Researcher: The surface to cover is a mostly helical patch on an integrase from Pseudonocardiaceae, with arginines, hydrophobic side chains and an acidic loop. The binder is a nanobody.

The target sequence is: MTQPQRDRLAEQQAQLLRALLADGPPPPGFDPRRLDVEATALRSKRRRVVAMIQPDVCTDLEDRFVPLFAEYARAHPRTVGSRAREDAAGFVEWLRENGHLPRVKWWRRRATKSR

The starting nanobody is: QVQLVESGGGLVQAEGSLRLSCLVSGDTSDALLIGWYRQAPGKQREFVARILFFGLIDYADSVRGRFTISKDNSKKTLYLQMGSLQPEDTAVYYCRLFGLGSYWGQGTQVTVSS

This is the structural model for those sequences.
């Protein structure tokens, strides 16, 4: 494989990743409908992982969890190499900044006595 | 689409027991939680018990220790075993599944007489 062929392949891979993770345009020769299905599946998996890492957020938000996570995810695409725990923490911070969760200090002071 | 059908409600004396069932049909692959809610006359609907998709179970404080939620995946059925029932437990009990959509059953009446 020549150097120009390697450069072209690397560009196609980067464009594909942007299409799947960051709403970038699909590379030439890729079916947009198929990429949309894959991107939707990746977003659903991302949401379920966050719910597993931060179950209290999922249960506190209830019906609001899915639409709020969709809003957060659209504004904060996953980057290559990002970690799921960092993503979950980012969502929690985004929720607090946008008034959807109480402040951490208040929450800690309300530790339940019926545990 | 998802459909939820509750059964098992009825009239029971205080300190009695009852088991509710919720039959789940349709595509549940995106479910995040499934659980029970209740609405007493003149009150807002309130959370009772739920199971998250990875198995974590959560109860309202008012029922903890008295009620047990469980599910049988092979029968696609959610259960609520209610023990030590009190008149304050009188309500319509609803099965709920939440994920990409939010789905409610039609409810089953539980009446606890003193």
């Amino acid at each position: 494989m020549t150097q120009p062929q390697r450069d072209r392949l690397a560009e196609q891979q980067a464009q594909l990743l942007r299409a799947l993770l960051a709403d970038g345009p699909p590379p030439p020769g890729f079916d947009p409908r198929r990429l949309d299905v894959e991107a939707t599946a990746l977003r659903s998996k991302r949401r379920r992982v966050v719910a597993m890492i931060q179950p209290d957020v999922c249960t506190d938000l209830e019906d609001r969890f899915v639409p709020l996570f969709a809003e957060y995810a659209r504004a904060h695409p996953r980057t290559v190499g990002s970690r799921a725990r960092e993503d979950a923490a980012g969502f929690v911070e985004w929720l607090r900044e946008n008034g959807h969760l109480p402040r951490v200090k208040w929450w800690r002071r309300r530790a339940t006595k019926s545990r | 689409q998802v459909q939820l059908v509750e059964s098992g409600g009825g009239l029971v004396q205080a300190e009695g027991s009852l088991r509710l069932s919720c039959l789940v049909s349709g595509d549940t692959s995106d479910a995040l939680l499934i659980g029970w809610y209740r609405q007493a006359p003149g009150k807002q609907r309130e959370f009772v018990a739920r199971i998250l998709f990875f198995g974590l179970i959560d109860y309202a404080d008012s029922v903890r220790g008295r009620f047990t939620i469980s599910k049988d995946n092979s029968k696609k059925t959610l259960y609520l075993q209610m023990g030590s029932l009190q008149p304050e437990d009188t309500a319509v009990y609803y099965c709920r599944l939440f994920g990409l959509g939010s789905y409610w059953g039609q409810g089953t009446q539980v009446t606890v007489s003193s």

Modeller: Every structure and binding outcome here is computed, not measured. Numbering runs sequentially along each chain, without an antibody scheme. The binder's CDR1 meets target S44, R48 and F65, CDR2 reaches target R48, M52, P55, T59 and E62, and CDR3 faces the target's acidic E62 and D63.

Researcher: Take S29->G, A31->G, R50->N and F98->W. In CDR1, S29 grazes target R48 and A31 makes a backbone hydrogen bond to it. CDR2's R50 lies against target T59 and forms a salt bridge with target E62, which CDR3's F98 also touches. Is this variant tighter or looser?

Modeller: Looser, by prediction, so the start remains the running best. No reliable pose emerges. Flexible glycines or the lost charge could be responsible.

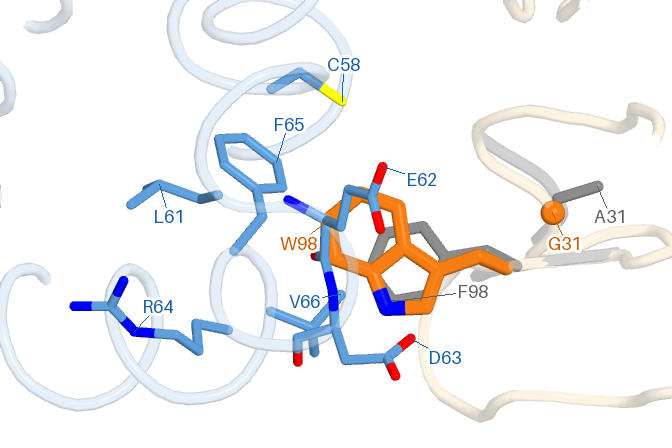
F98->W and A31->G are overlaid on the earlier pose, old side chains gray and new ones orange, with target residues including E62 and F65 in blue. Here and below, any dashes link polar atoms that lie close in one sampled model; only those that persist from model to model count as bonds in the text.

Researcher: Do D58->Q in CDR2 and L100->V in CDR3 strengthen the binder's hold? Its D58 has no stable contact, and L100 brushes target R47 and V66.

Modeller: Yes, predicted binding strengthens, making this the running best. Q58 lightly touches target D56 and T59, and V100 keeps the same faint contacts, though binder R50 loses its salt bridge. Removing a negative charge near target D56 may relieve repulsion, but neither substitution is isolated.

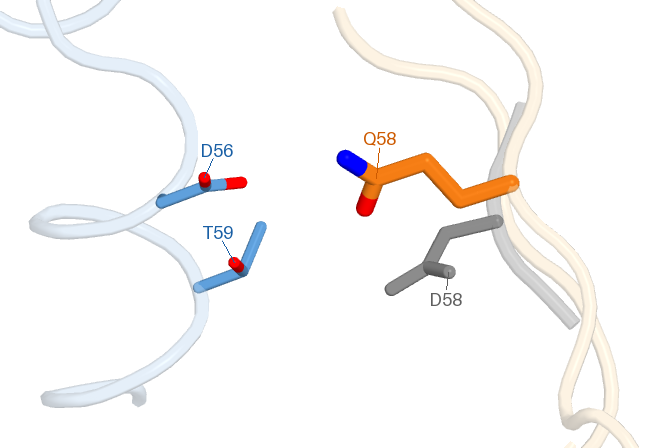
D58->Q is shown with target D56 and T59.

Researcher: Would ordering R50->N with F53->Y give me a better binder? In CDR2, R50 now hydrogen-bonds to target T59, and F53 rests against target R48.

Modeller: No, a far worse one is predicted, with no dependable placement. Asparagine may be too short to replace arginine, or the added hydroxyl may fit poorly.

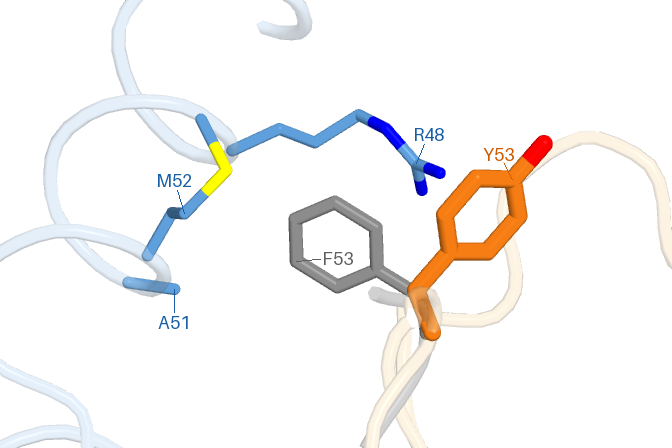
F53->Y is overlaid on the earlier pose beside target R48, A51 and M52.

Researcher: Tell me if A31->L with V100->Q compromises binding. A31 has its backbone bond to target R48, and V100 skims target R47 and V66.

Modeller: Yes, modelled binding is badly compromised, and the pose is uncertain. Leucine might crowd CDR1 against the helix, though no contacts are available to confirm that.

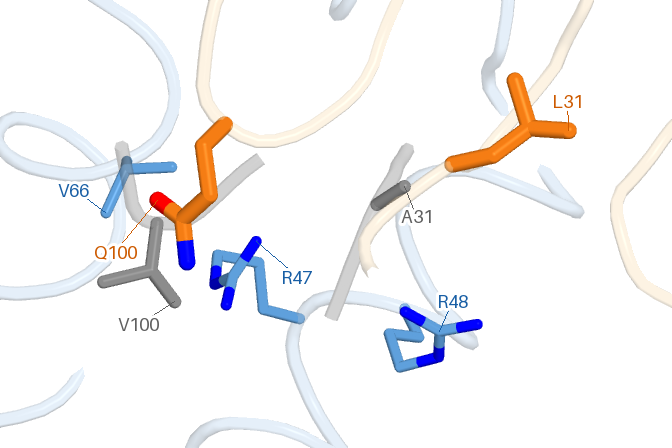
V100->Q and A31->L appear with target R47, R48 and V66.

Researcher: Consider L33->F in CDR1, F53->V in CDR2, and F98->L and G99->S in CDR3. L33 and G99 graze target T59 and V66 respectively, while F53 leans on target R48 and F98 on target E62. Tighter or looser than the running best?

Modeller: Tighter in the prediction, and all four carry forward. F33 sits against target C58 and T59, V53 only brushes target R48, and L98 and S99 keep their predecessors' contacts. Binder R50 regains its salt bridge, while A31 loses its backbone bond. The ring at 33 plausibly fills spare room, though the credit belongs to the set.

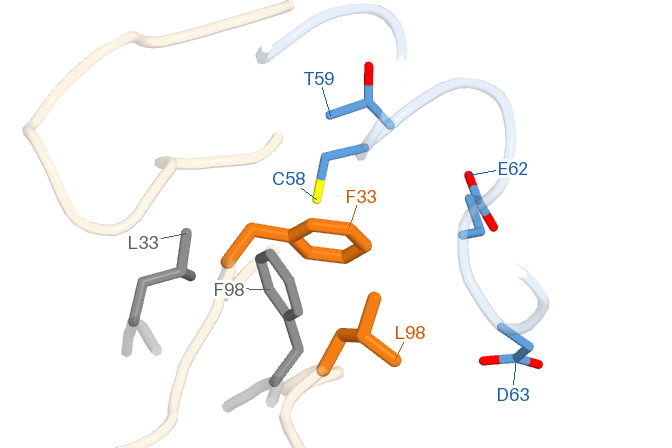
F98->L and L33->F appear with target C58, T59, E62 and D63.

Researcher: Do L52->I and L56->S in CDR2 strengthen the hold? Both leucines touch target P55, and L52 also meets target T59.

Modeller: Yes, computed binding strengthens, and this becomes the running best. I52 keeps both contacts, while S56 has no lasting partner. Binder A31 recovers its bond to target R48, binder F54 settles against that arginine, and binder Q58 hydrogen-bonds to target T59. The benefit may come from letting neighbours seat better.

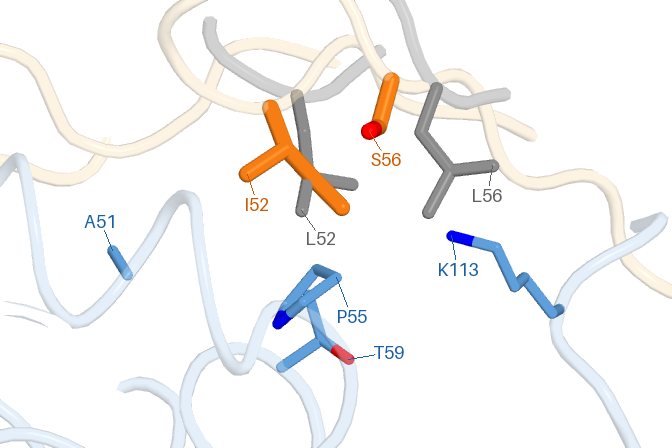
L52->I and L56->S are shown with target A51, P55 and T59.

Researcher: Would ordering F54->G improve on what I have? That CDR2 ring lies across target R48 and M52.

Modeller: Yes, a better binder is predicted, and it takes over as the running best. G54 hardly reaches target M52, but binder V53 moves from target R48 to M52, and binder S56 meets target P55. Binder D30 gains a salt bridge with target R48 as A31 loses its bond there. Removing the ring probably lets the surrounding residues fit more closely, so even a side chain making contacts can be a hindrance.

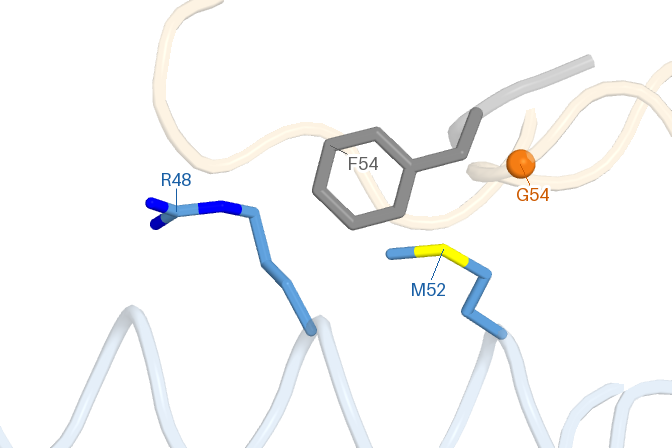
F54->G is shown with target R48 and M52.

Researcher: Tell me if S29->W, F33->N, Q58->T and L98->N compromise binding. S29 now has a backbone hydrogen bond to target R48, and F33 covers target C58, T59 and E62. Q58 hydrogen-bonds to target D56 and T59, and L98 touches target E62.

Modeller: Yes, predicted binding suffers severely, with no credible pose. The asparagines probably sacrifice hydrophobic packing, and threonine may lack glutamine's reach.

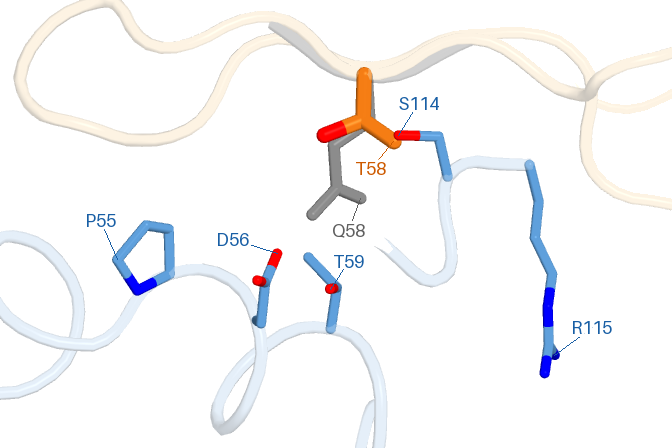
Q58->T is overlaid on the earlier pose near target P55, D56 and T59.

Researcher: Is a variant with S29->T, D30->N, Y59->F and R96->S tighter or looser? S29 and D30 engage target R48, and D30 also hydrogen-bonds to target S44. CDR2's Y59 has no regular partner, and CDR3's R96 forms salt bridges with target E62 and D63.

Modeller: Far looser, as modelled, and its placement is unresolved. Losing charge pairs at both ends of the site is a likely cause.

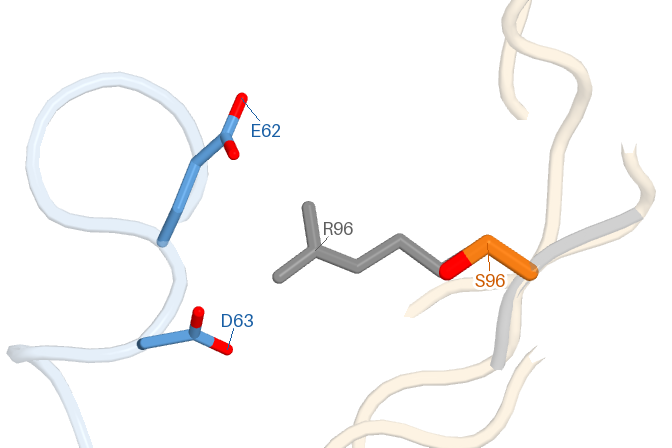
R96->S is overlaid on the earlier pose beside target E62 and D63.

Researcher: Do R50->K and I52->W strengthen the hold? R50 touches target T59 and pairs with target E62, while I52 rests on target P55 and T59.

Modeller: No, predicted binding gets much weaker, without a trustworthy pose. Tryptophan may be too bulky here, and lysine keeps the charge but lacks arginine's hydrogen-bonding geometry.

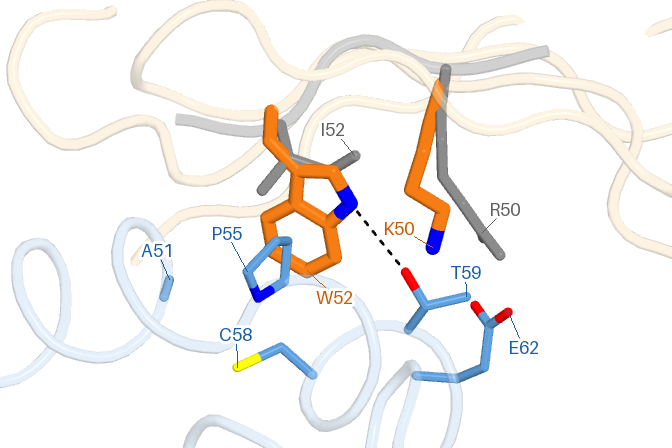
I52->W and R50->K appear with target P55, T59 and E62.

Researcher: Would ordering L32->Y with S99->D give me a better binder? CDR1's L32 nestles against target R47, R48 and F65, and S99 skims target V66.

Modeller: No, it is expected to be far worse. Y32 hydrogen-bonds to target R47 and adds contact with target A51, C58 and V66, while D99 stays peripheral. However, binder D30 loses its bonds to target S44 and R48, and binder F33 leaves target C58. Tyrosine may gain its contacts by displacing neighbours, and aspartate may be unwelcome near the acidic loop.

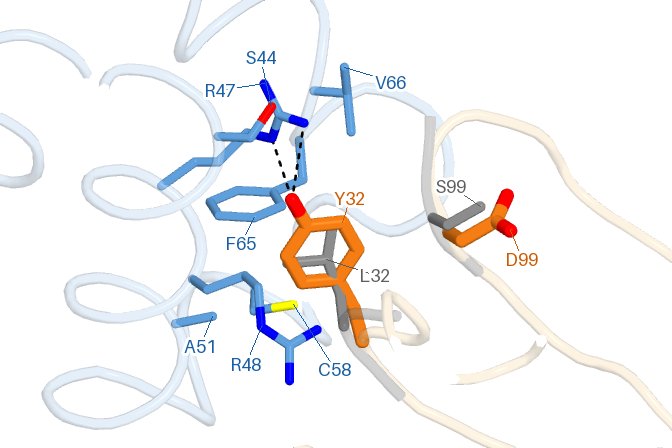
L32->Y and S99->D appear with target residues including R47, R48, F65 and V66.

Researcher: Tell me if G54->L with Q58->E compromises binding. G54 just reaches target M52, and Q58 hydrogen-bonds to target D56 and T59.

Modeller: Yes, computed binding falls sharply. L54 rests on target M52, but E58 loses both hydrogen bonds, and CDR1 loses those to target S44 and R48. Target D56 may repel glutamate, and bulk at 54 may again hinder seating.

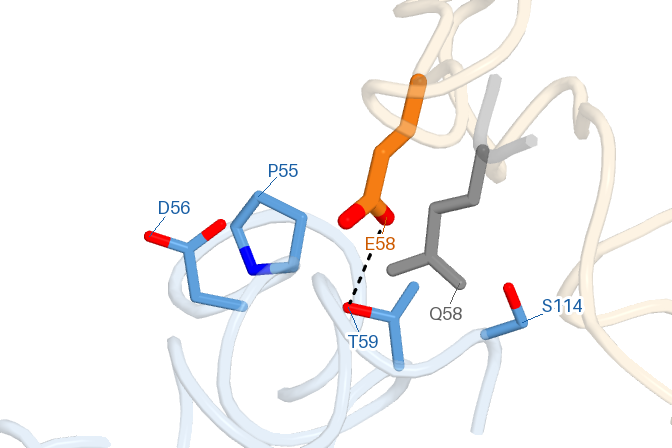
Q58->E is shown with target P55, D56 and T59.

Researcher: Binder Y59 makes no consistent contact. Relative to the running best, is Y59->L tighter or looser?

Modeller: Neither; predicted affinity is about the same, so tyrosine stays. Leucine finds no partner either, which probably explains the tolerance.

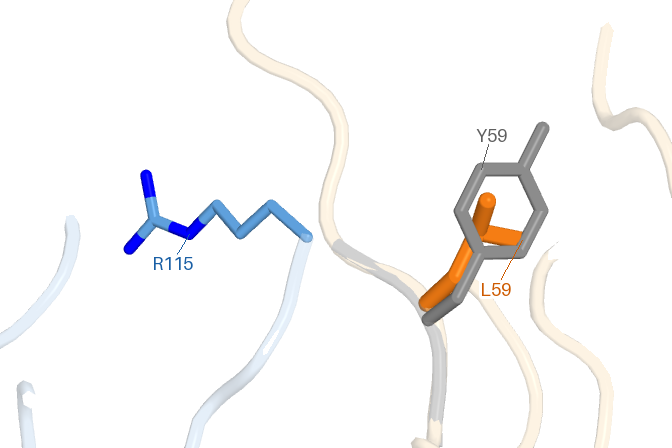
Y59->L is shown with target R115.

Researcher: Do L32->I, Y59->E, R96->S and L98->F strengthen the hold? L32 meets target R47, R48 and F65, and Y59 is unengaged. R96 pairs with target E62 and D63, and L98 touches target E62.

Modeller: No, modelled binding gets far weaker, and the pose shifts. I32 lies against target R48, A51 and M52, and F98 against target C58 and F65. Binder S96 and E59 hold nothing steadily, and D30 loses its salt bridge. The new packing apparently cannot replace the charge pairs.

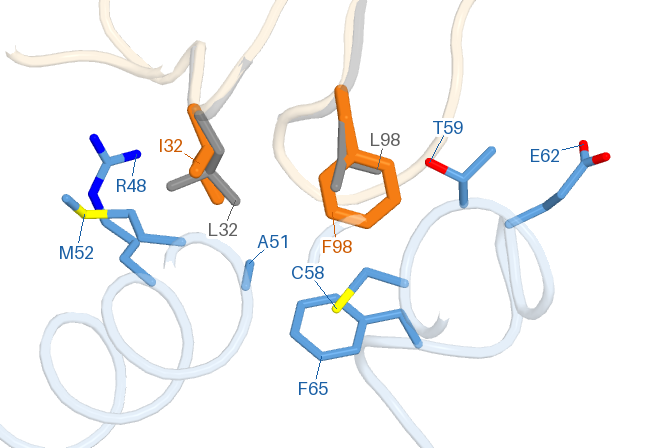
L32->I and L98->F appear with target R48, M52, C58 and F65, the old binder overlaid on the new pose.

Researcher: Would ordering R50->Y with V53->W get me something better? R50 engages target T59 and E62, and V53 sits against target A51 and M52.

Modeller: No, a much worse binder is predicted, with no settled pose. Tyrosine cannot supply the salt bridge, and tryptophan may crowd the helix.

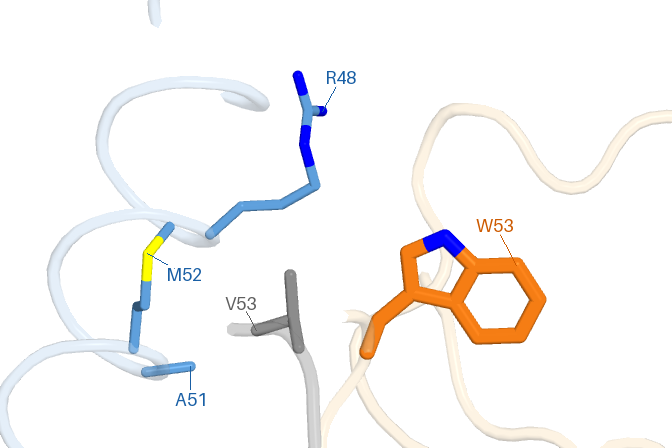
V53->W is overlaid on the earlier pose beside target R48, A51 and M52.

Researcher: Tell me if R96->N with V100->Y compromises binding. R96 bridges target E62 and D63, and V100 brushes target R47 and V66.

Modeller: Yes, heavily, according to the prediction, which cannot place the binder reliably. Losing the positive charge facing the acidic loop is a plausible cause, though tyrosine's bulk may contribute.

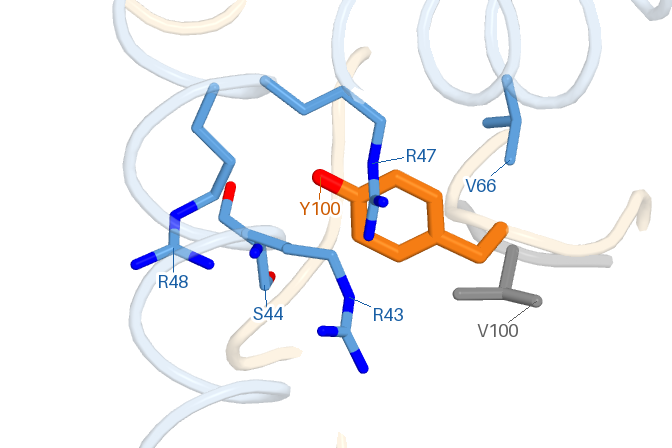
V100->Y is overlaid on the earlier pose near target S44, R47 and V66.

Researcher: Is a variant with I52->P, G54->F, S56->Y and R96->N tighter or looser? I52 touches target P55 and T59, G54 grazes target M52, S56 meets target P55, and R96 pairs with the acidic loop.

Modeller: Far looser by prediction, with no convincing pose. Proline and two rings could distort CDR2, while asparagine removes the charge at 96, and these effects cannot be separated.

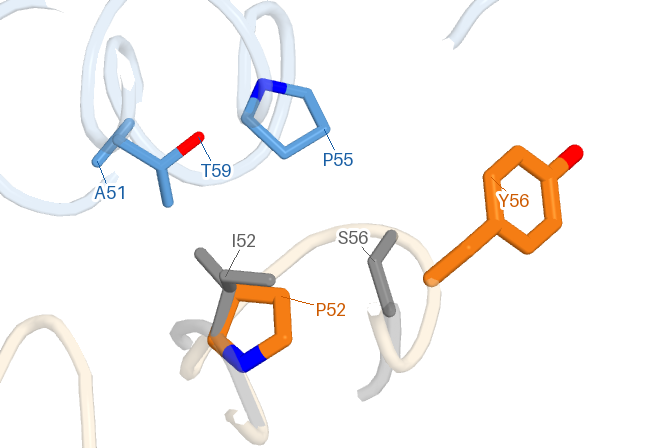
I52->P and S56->Y are overlaid on the earlier pose with target A51, P55 and T59.

Researcher: Does Y59->F alone strengthen the hold? That binder tyrosine has no persistent contact.

Modeller: No, predicted binding stays roughly where it was, and the running best is unchanged. F59 is equally unengaged, suggesting the hydroxyl matters little here.

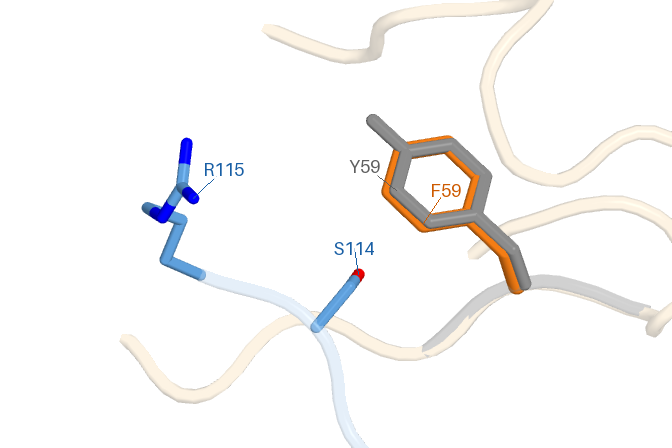
Y59->F is shown with target S114 and R115.

Researcher: Which design is best overall?

Modeller: The one carrying L33->F, L52->I, F53->V, F54->G, L56->S, D58->Q, F98->L, G99->S and L100->V. It is predicted to bind far better than the start, with a confidently modelled interface.

Its sequence is: QVQLVESGGGLVQAEGSLRLSCLVSGDTSDALFIGWYRQAPGKQREFVARIIVGGSIQYADSVRGRFTISKDNSKKTLYLQMGSLQPEDTAVYYCRLLSVGSYWGQGTQVTVSS

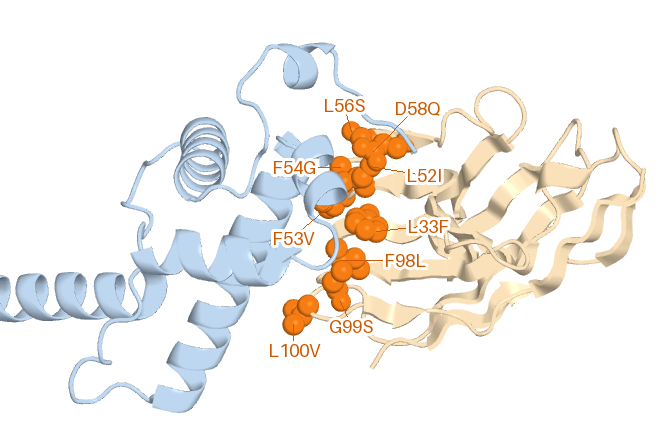
The whole final complex shows the target in pale blue and the binder in pale orange, with side chains that differ from the start as orange spheres.

Researcher: What does this target want from a binder?

Modeller: The predictions favor complementary charges at both ends of the patch. Binder D30 engages target S44 and R48, helped by a backbone bond from S29. Binder R50 pairs with target E62, and binder R96 with target E62 and D63, while binder Y37 and S102 add hydrogen bonds to that loop.

Between them, they favor moderately sized hydrophobic side chains at binder positions 32, 52, 53 and 98, and phenylalanine at 33 over target C58 and T59. The binder fares best with glycine at 54, serine at 56 and neutral glutamine at 58, while position 59 tolerates leucine or phenylalanine.

They disfavor removing those charges, adding bulk at binder positions 52 to 54, or placing an acid near target D56. Only the effects at binder positions 54 and 59 rest on single substitutions, so the other preferences are inferences from combined changes.